Substitutions in a nanobody designed against a Bacteroidota DUF6922 protein

The starting design was a 115-residue nanobody (VHH) that sat against a largely helical surface of its target, a DUF6922 domain-containing protein from Bacteroidota. All structures and effects on binding described here were computed, and are best read as plausible estimates rather than measurements.

Target sequence: MNDKNISPKDFSPHLFWDVDVATLDFEKHKIFVIRRVMEYGKLNDWHLLKSRFSMDEIKEAIISARSMDPKVVSFMSLLTNVPKESFRCYTNQQSTPTFYGY

Starting design: QVQLQESGGGLVQAGGSLRLSCAVSGIDIEDYWLYWYRQAPGKQRELVAIIAPFGVAAYADSAKGRFTISRDNTKNTVYLQMDNLKPEDTAVYYCNADRRSLDYWGQGTQVTVSS

Structure prediction before any mutation:
Amino acid sequence: MNDKNISPKDFSPHLFWDVDVATLDFEKHKIFVIRRVMEYGKLNDWHLLKSRFSMDEIKEAIISARSMDPKVVSFMSLLTNVPKESFRCYTNQQSTPTFYGY
Amino acid sequence: QVQLQESGGGLVQAGGSLRLSCAVSGIDIEDYWLYWYRQAPGKQRELVAIIAPFGVAAYADSAKGRFTISRDNTKNTVYLQMDNLKPEDTAVYYCNADRRSLDYWGQGTQVTVSS
Repeated sequence: MNDKNISPKDFSPHLFWDVDVATLDFEKHKIFVIRRVMEYGKLNDWHLLKSRFSMDEIKEAIISARSMDPKVVSFMSLLTNVPKESFRCYTNQQSTPTFYGY
Repeated sequence: QVQLQESGGGLVQAGGSLRLSCAVSGIDIEDYWLYWYRQAPGKQRELVAIIAPFGVAAYADSAKGRFTISRDNTKNTVYLQMDNLKPEDTAVYYCNADRRSLDYWGQGTQVTVSS
């Protein structure tokens, strides 16, 4: 049973620093919300995510995401026994500019 | 200054158990993805286990059913319980903490499993 009363504003504010949280829609922006929680979430954010989305929905969003932190891909690959090669972001890897000028 | 210090390695007979600890200072592990890797002589470093900030763990096939990663945020420590050890588990074991592009490694602890 998914808790449909959970809204994006119930998540930690640090997850959505670059958007107006009032504009987020869990149906339209499912992959984005799941990605932010998996990459930057704290424990409570994970509990909220699991209350709103099934594990199958979370898995499918991560597999189909165009961009995902490699540590999340590694984790989900091991957790679900899905090879990394099946993840869209893994097969779509491109040159990535340095964020901080290392 | 961030430091990760592994301990608990040593020599153990096949079938035995060891518990590795990784004491962390300089960061709060609460928000970090935590890993154990291992590297045997002449081999590539390989992932053994991951535990997410939200507490869910995942394991490489070589570790499933025998190893358990856990975290204690109040002691700022990550653990690897290794049971039913085999000679092929002989390696230097490293803990790793990762948050975005911030990536910290310990210096490793030797585990040697004799037949």

Numbering is sequential along each chain and follows no antibody scheme. The binder's CDR2 gathered I50, A52, F54, V56 and A58 around target F75, with F54 also reaching target M38, L43 and W46. In CDR1, W33 rested on target K71, V72 and F75, while framework L47 met target L78. In CDR3, D98 lay against target K71 and R100 against target Y40. All substitutions below were in the binder.

The first mutant, F54W in CDR2, left predicted affinity about the same. Tryptophan kept the contacts with target M38 and W46 but lost L43 and F75. Another large, hydrophobic ring appeared acceptable here, but the starting design was retained.

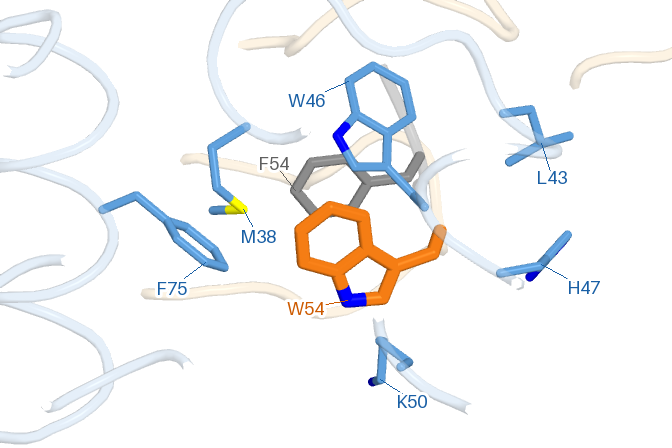
F54W near target M38, L43, W46 and F75, with the old side chain in gray, the new one in orange and target residues in blue. Throughout, dashed lines are the polar contacts of just the one model drawn; the discussion ignores those that don't recur across predictions.

With F54H, predicted affinity fell sharply. The mutant could not be placed reliably on the target, so its contacts were unknown. The smaller, more polar histidine was probably a poor match for the hydrophobic patch that phenylalanine had covered.

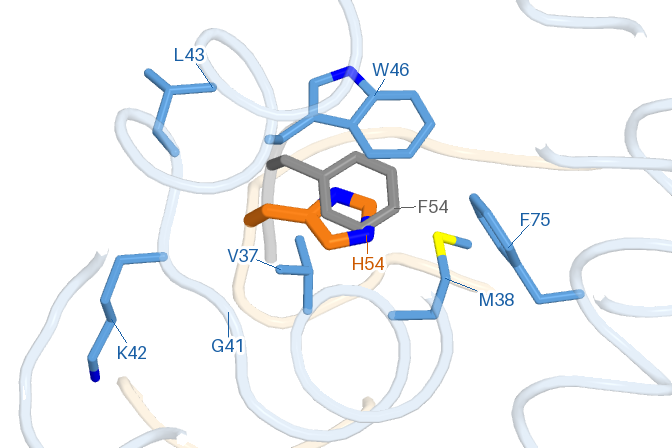
F54H beside target M38, L43, W46 and F75.

Combining D31Q in CDR1 with F54Y was predicted to weaken binding. Binder position 31 lost its marginal contact with target K42. Tyrosine preserved the packing of phenylalanine and added a hydrogen bond to the backbone of target M38, so the contacts did not explain the decline, and neither substitution could be blamed individually.

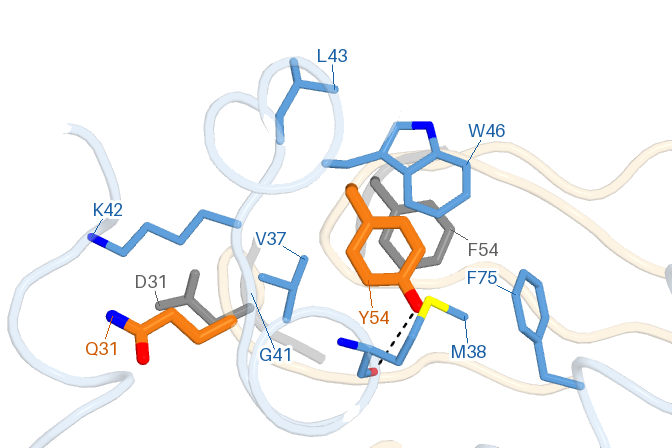
F54Y and D31Q, shown with target M38, K42, L43, W46 and F75.

In CDR3, R100E lowered predicted affinity. Arginine had lain against target Y40, whereas glutamate only grazed target Y40 and K71. A shorter, negatively charged side chain was presumably a poorer partner for the aromatic ring.

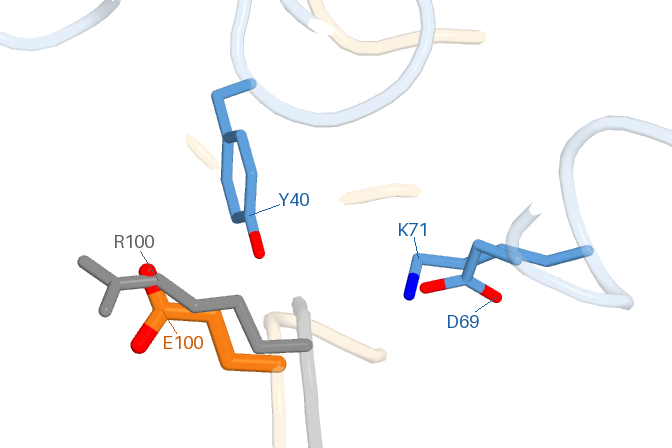
R100E with target Y40, D69 and K71.

The CDR2 pair P53L and A57S made no appreciable difference to predicted affinity and was not kept. Proline had brushed target G41, while leucine reached target Y40 and K42. Serine, like alanine, made only glancing contact with target F75 and L79. The added packing thus brought no evident net benefit.

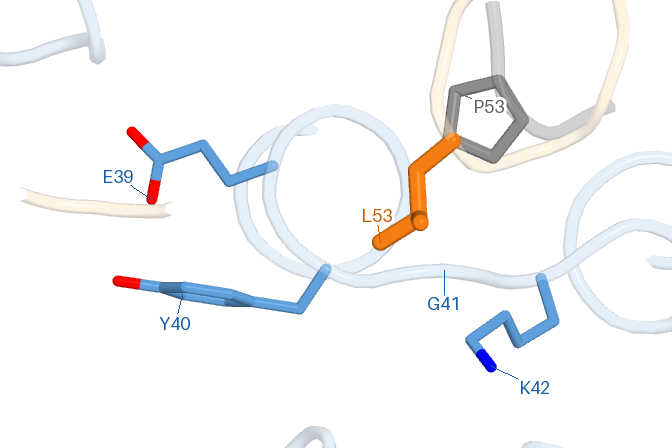
P53L alongside target E39, Y40, G41 and K42.

A52T, also in CDR2, was expected to hurt binding. Threonine touched target F75 as alanine had, but binder F54 lost its own contact with that ring. The branched side chain may have crowded a closely fitted cluster.

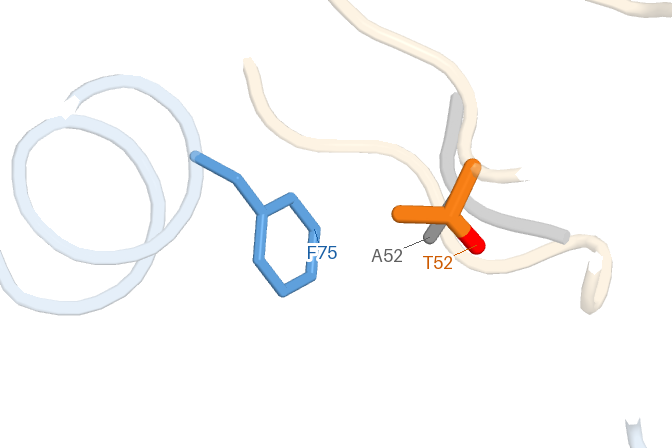
A52T next to target F75.

Predicted affinity rose with Y35L in CDR1 and R99L in CDR3, and this mutant became the best design so far. Binder L35 settled against target K71, which tyrosine had scarcely reached. Position 99 gave up its faint contact with that lysine, and binder I50 lost target S74 and L78. A closer fit to the lysine's hydrocarbon stem was a possible cause, although this mutant could not separate the two substitutions.

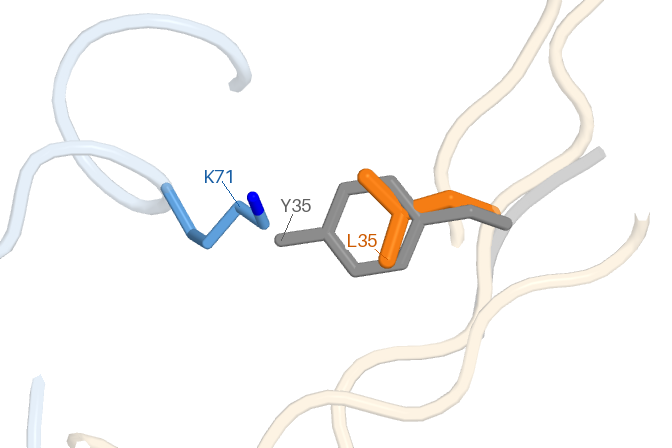
Y35L beside target K71.

On this new background, W33D in CDR1 was predicted to weaken binding greatly. Tryptophan had covered target V72 and F75, and with aspartate no dependable binding arrangement emerged. A small, charged group was probably unable to replace a broad ring on this nonpolar surface.

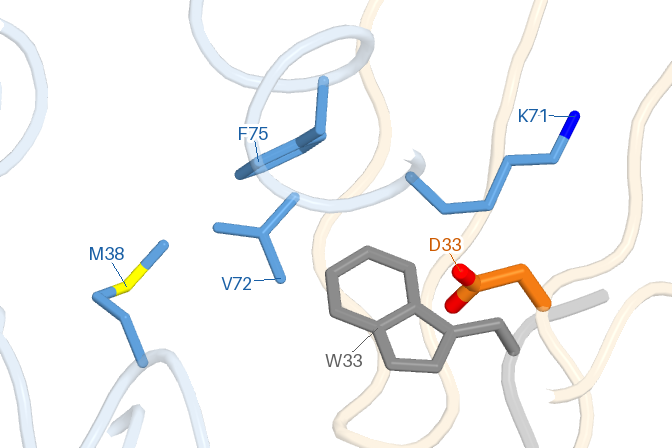
W33D with target M38, K71, V72 and F75.

D98G in CDR3 was predicted to strengthen binding and was carried forward. Aspartate had packed against target K71 and formed a salt bridge with it, whereas glycine hardly touched it. However, binder N96 gained a hydrogen bond to that lysine, and binder R100 a backbone hydrogen bond to target D69. Binder I50 also regained target S74, although F54 lost target M38. Removing the side chain may have given the loop room and flexibility worth more than the salt bridge.

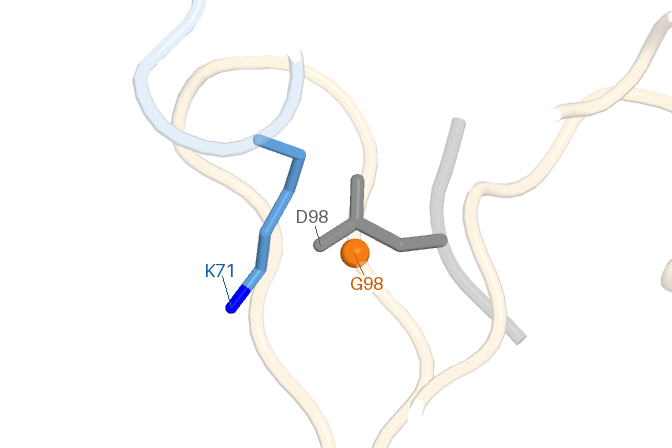
D98G near target K71.

At the same position, G98I gave a much lower predicted affinity. Isoleucine pressed against target K71, but binder L35 and N96 both lost their interactions with that lysine. This suggested that a side chain at position 98 displaced better partners.

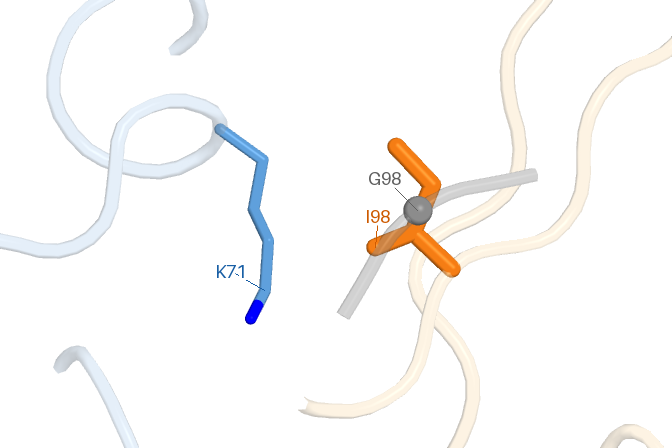
G98I beside target K71.

F54M together with D103L in CDR3 was expected to hurt binding. Phenylalanine had contacted target K42, L43, W46 and F75, whereas methionine met target W46 and K50 as the binder shifted. Leucine removed the salt bridge from binder D103 to target K71 and found no stable contact of its own. Either loss could have contributed.

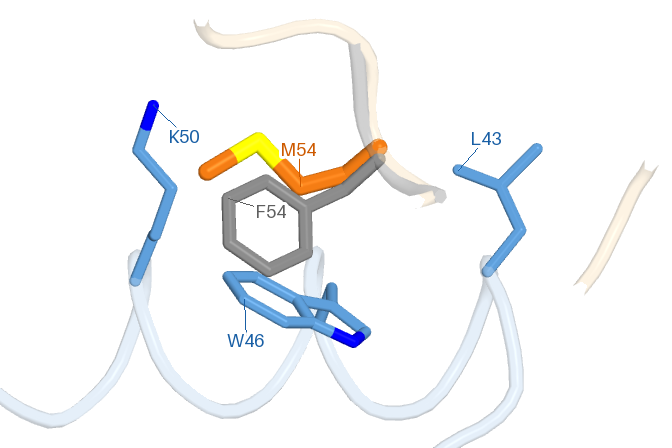
F54M near target L43, W46 and K50, with the old binder superimposed on the new pose.

Predicted affinity fell with V56F in CDR2. Both side chains contacted target W46 and F75, while in the mutant binder F54 gained target M38 and binder I50 lost target S74. The extra bulk may have nudged the loop, but the contacts gave no clear explanation.

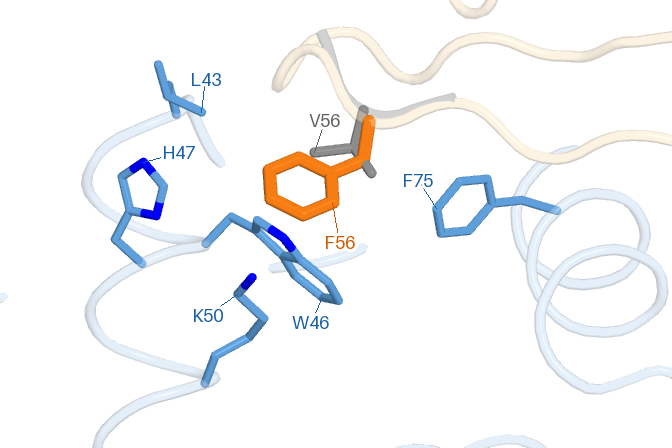
V56F among target L43, W46, K50 and F75.

Pairing the reversion L35Y with R100G lowered predicted affinity substantially. Tyrosine still contacted target K71. Arginine, despite lying near the like charge of target R35, had made a salt bridge with target E39 and hydrogen bonds with target Y40 and D69. Glycine offered only a hydrogen bond between its backbone and that of E39. Losing this polar network was a plausible cost, though the reversion may also have mattered.

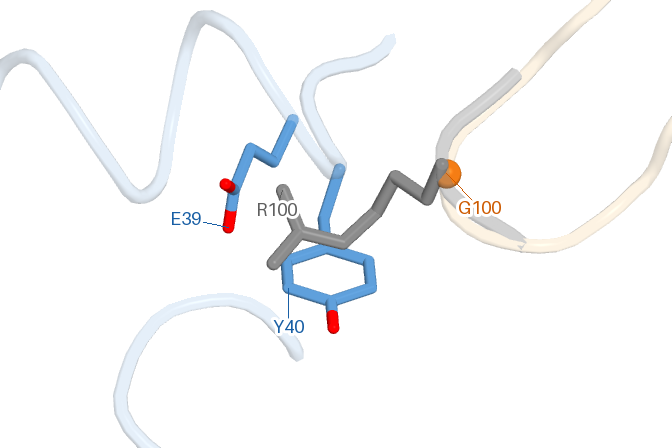
R100G near target E39 and Y40, with the old binder overlaid on the new pose.

The reversion L99R left predicted affinity essentially unchanged, and leucine stayed in the best design so far. Either residue merely skimmed target D69. This indifference suggested that Y35L had supplied the earlier gain made with R99L, although position 98 had changed in the meantime.

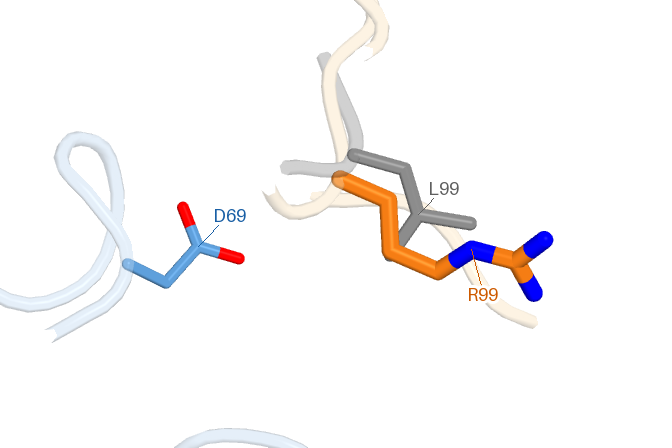
L99R next to target D69.

F54R was predicted to weaken binding severely. Arginine retained contact with target K42 but abandoned L43, W46 and F75. Its charged end was presumably ill suited to those hydrophobic side chains.

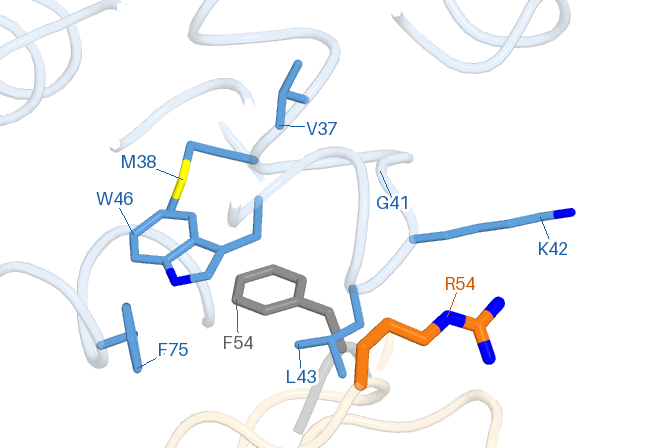
F54R with target M38, K42, L43, W46 and F75.

Predicted affinity was higher with W33Y, which joined the best design so far. Tyrosine preserved the contacts with target K71, V72 and F75, and also packed against target M38 and hydrogen-bonded to its backbone. Framework Y37 gained a hydrogen bond to the backbone of target Y102. In CDR2, A52 regained target F75, and F54 exchanged target L43 for M38. Tyrosine seemed to combine enough aromatic surface with a well-placed hydroxyl.

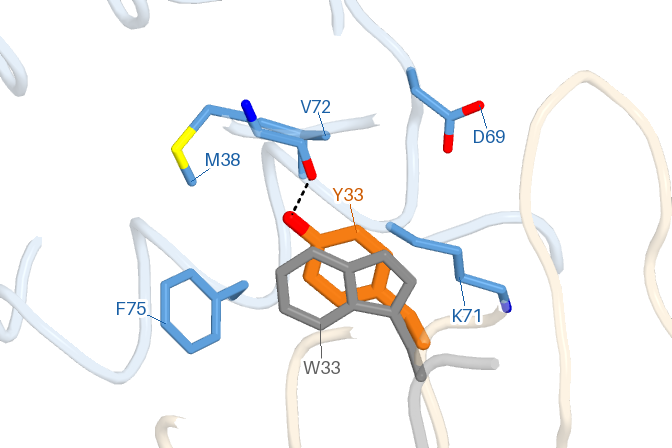
W33Y among target M38, K71, V72 and F75.

F54D caused a large fall in predicted affinity. The binder shifted, and aspartate kept target W46 and formed a salt bridge with target K50, but lost M38, K42 and F75. Binder D31 gained a salt bridge with target K42, while binder Y37 lost its hydrogen bond. The new charge pairs apparently could not make up for the lost hydrophobic fit.

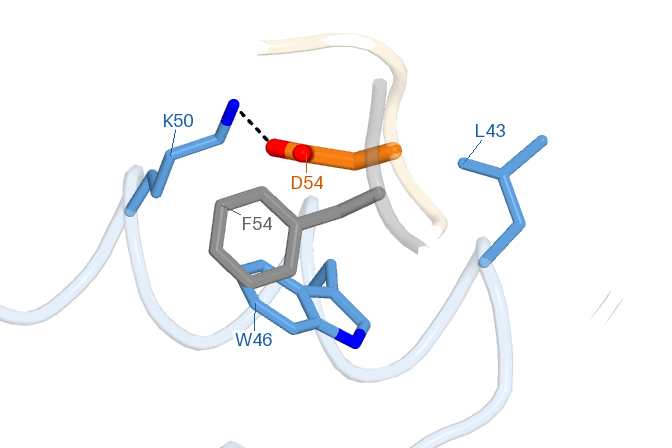
F54D near target L43, W46 and K50, with the old binder aligned to the new pose.

Y33H was expected to hurt binding. Histidine kept only target K71, giving up the packing against M38, V72 and F75 and the backbone hydrogen bond. Binder Y37 also switched its hydrogen bond from target Y102 to K71. The histidine ring was probably too small and polar to span this site.

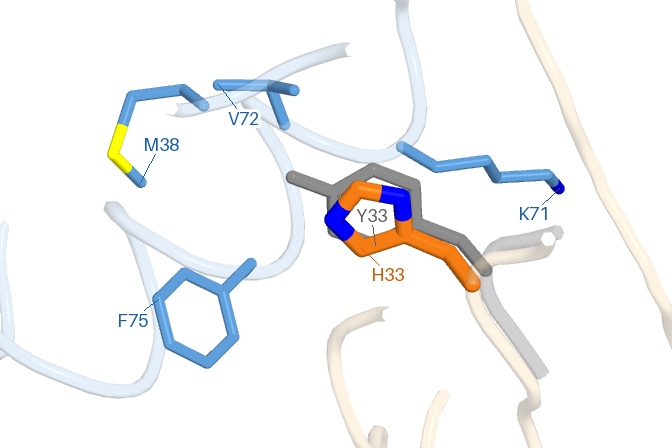
Y33H beside target M38, K71, V72 and F75.

The best design overall carried W33Y, Y35L, D98G and R99L. Its predicted affinity was much higher than that of the starting design, and its interface was modelled with confidence.

Final design: QVQLQESGGGLVQAGGSLRLSCAVSGIDIEDYYLLWYRQAPGKQRELVAIIAPFGVAAYADSAKGRFTISRDNTKNTVYLQMDNLKPEDTAVYYCNAGLRSLDYWGQGTQVTVSS

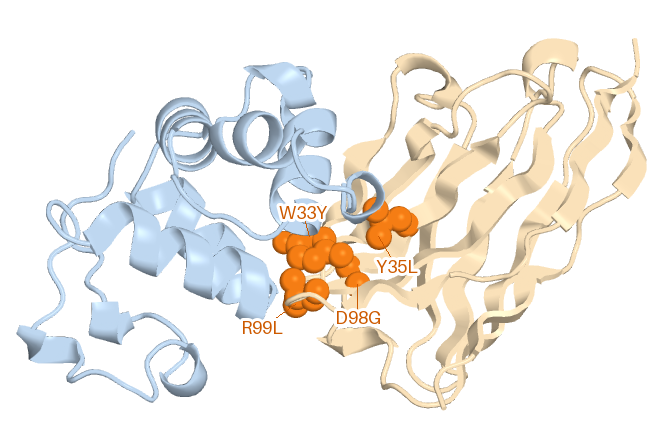
The final complex, with the target in pale blue, the binder in pale orange and side chains that differ from the start as orange spheres.

Taken together, the predictions favored a binder that covered the hydrophobic surface around target M38, W46, V72 and F75 with large aromatic rings. Binder position 33 did best with tyrosine, which also bonded to the target backbone, and position 54 with phenylalanine or tryptophan. Nearby, the compact A52 and V56 were preferred to larger replacements. Around target K71, the favored arrangement was leucine at binder position 35 and glycine at 98, with N96 and D103 as polar partners. Arginine at binder position 100 suited target E39 and Y40, while position 99 accepted leucine or arginine. The predictions argued against histidine or charged residues at 33 and 54, added bulk at 52, 56 and 98, and an acidic residue at 100.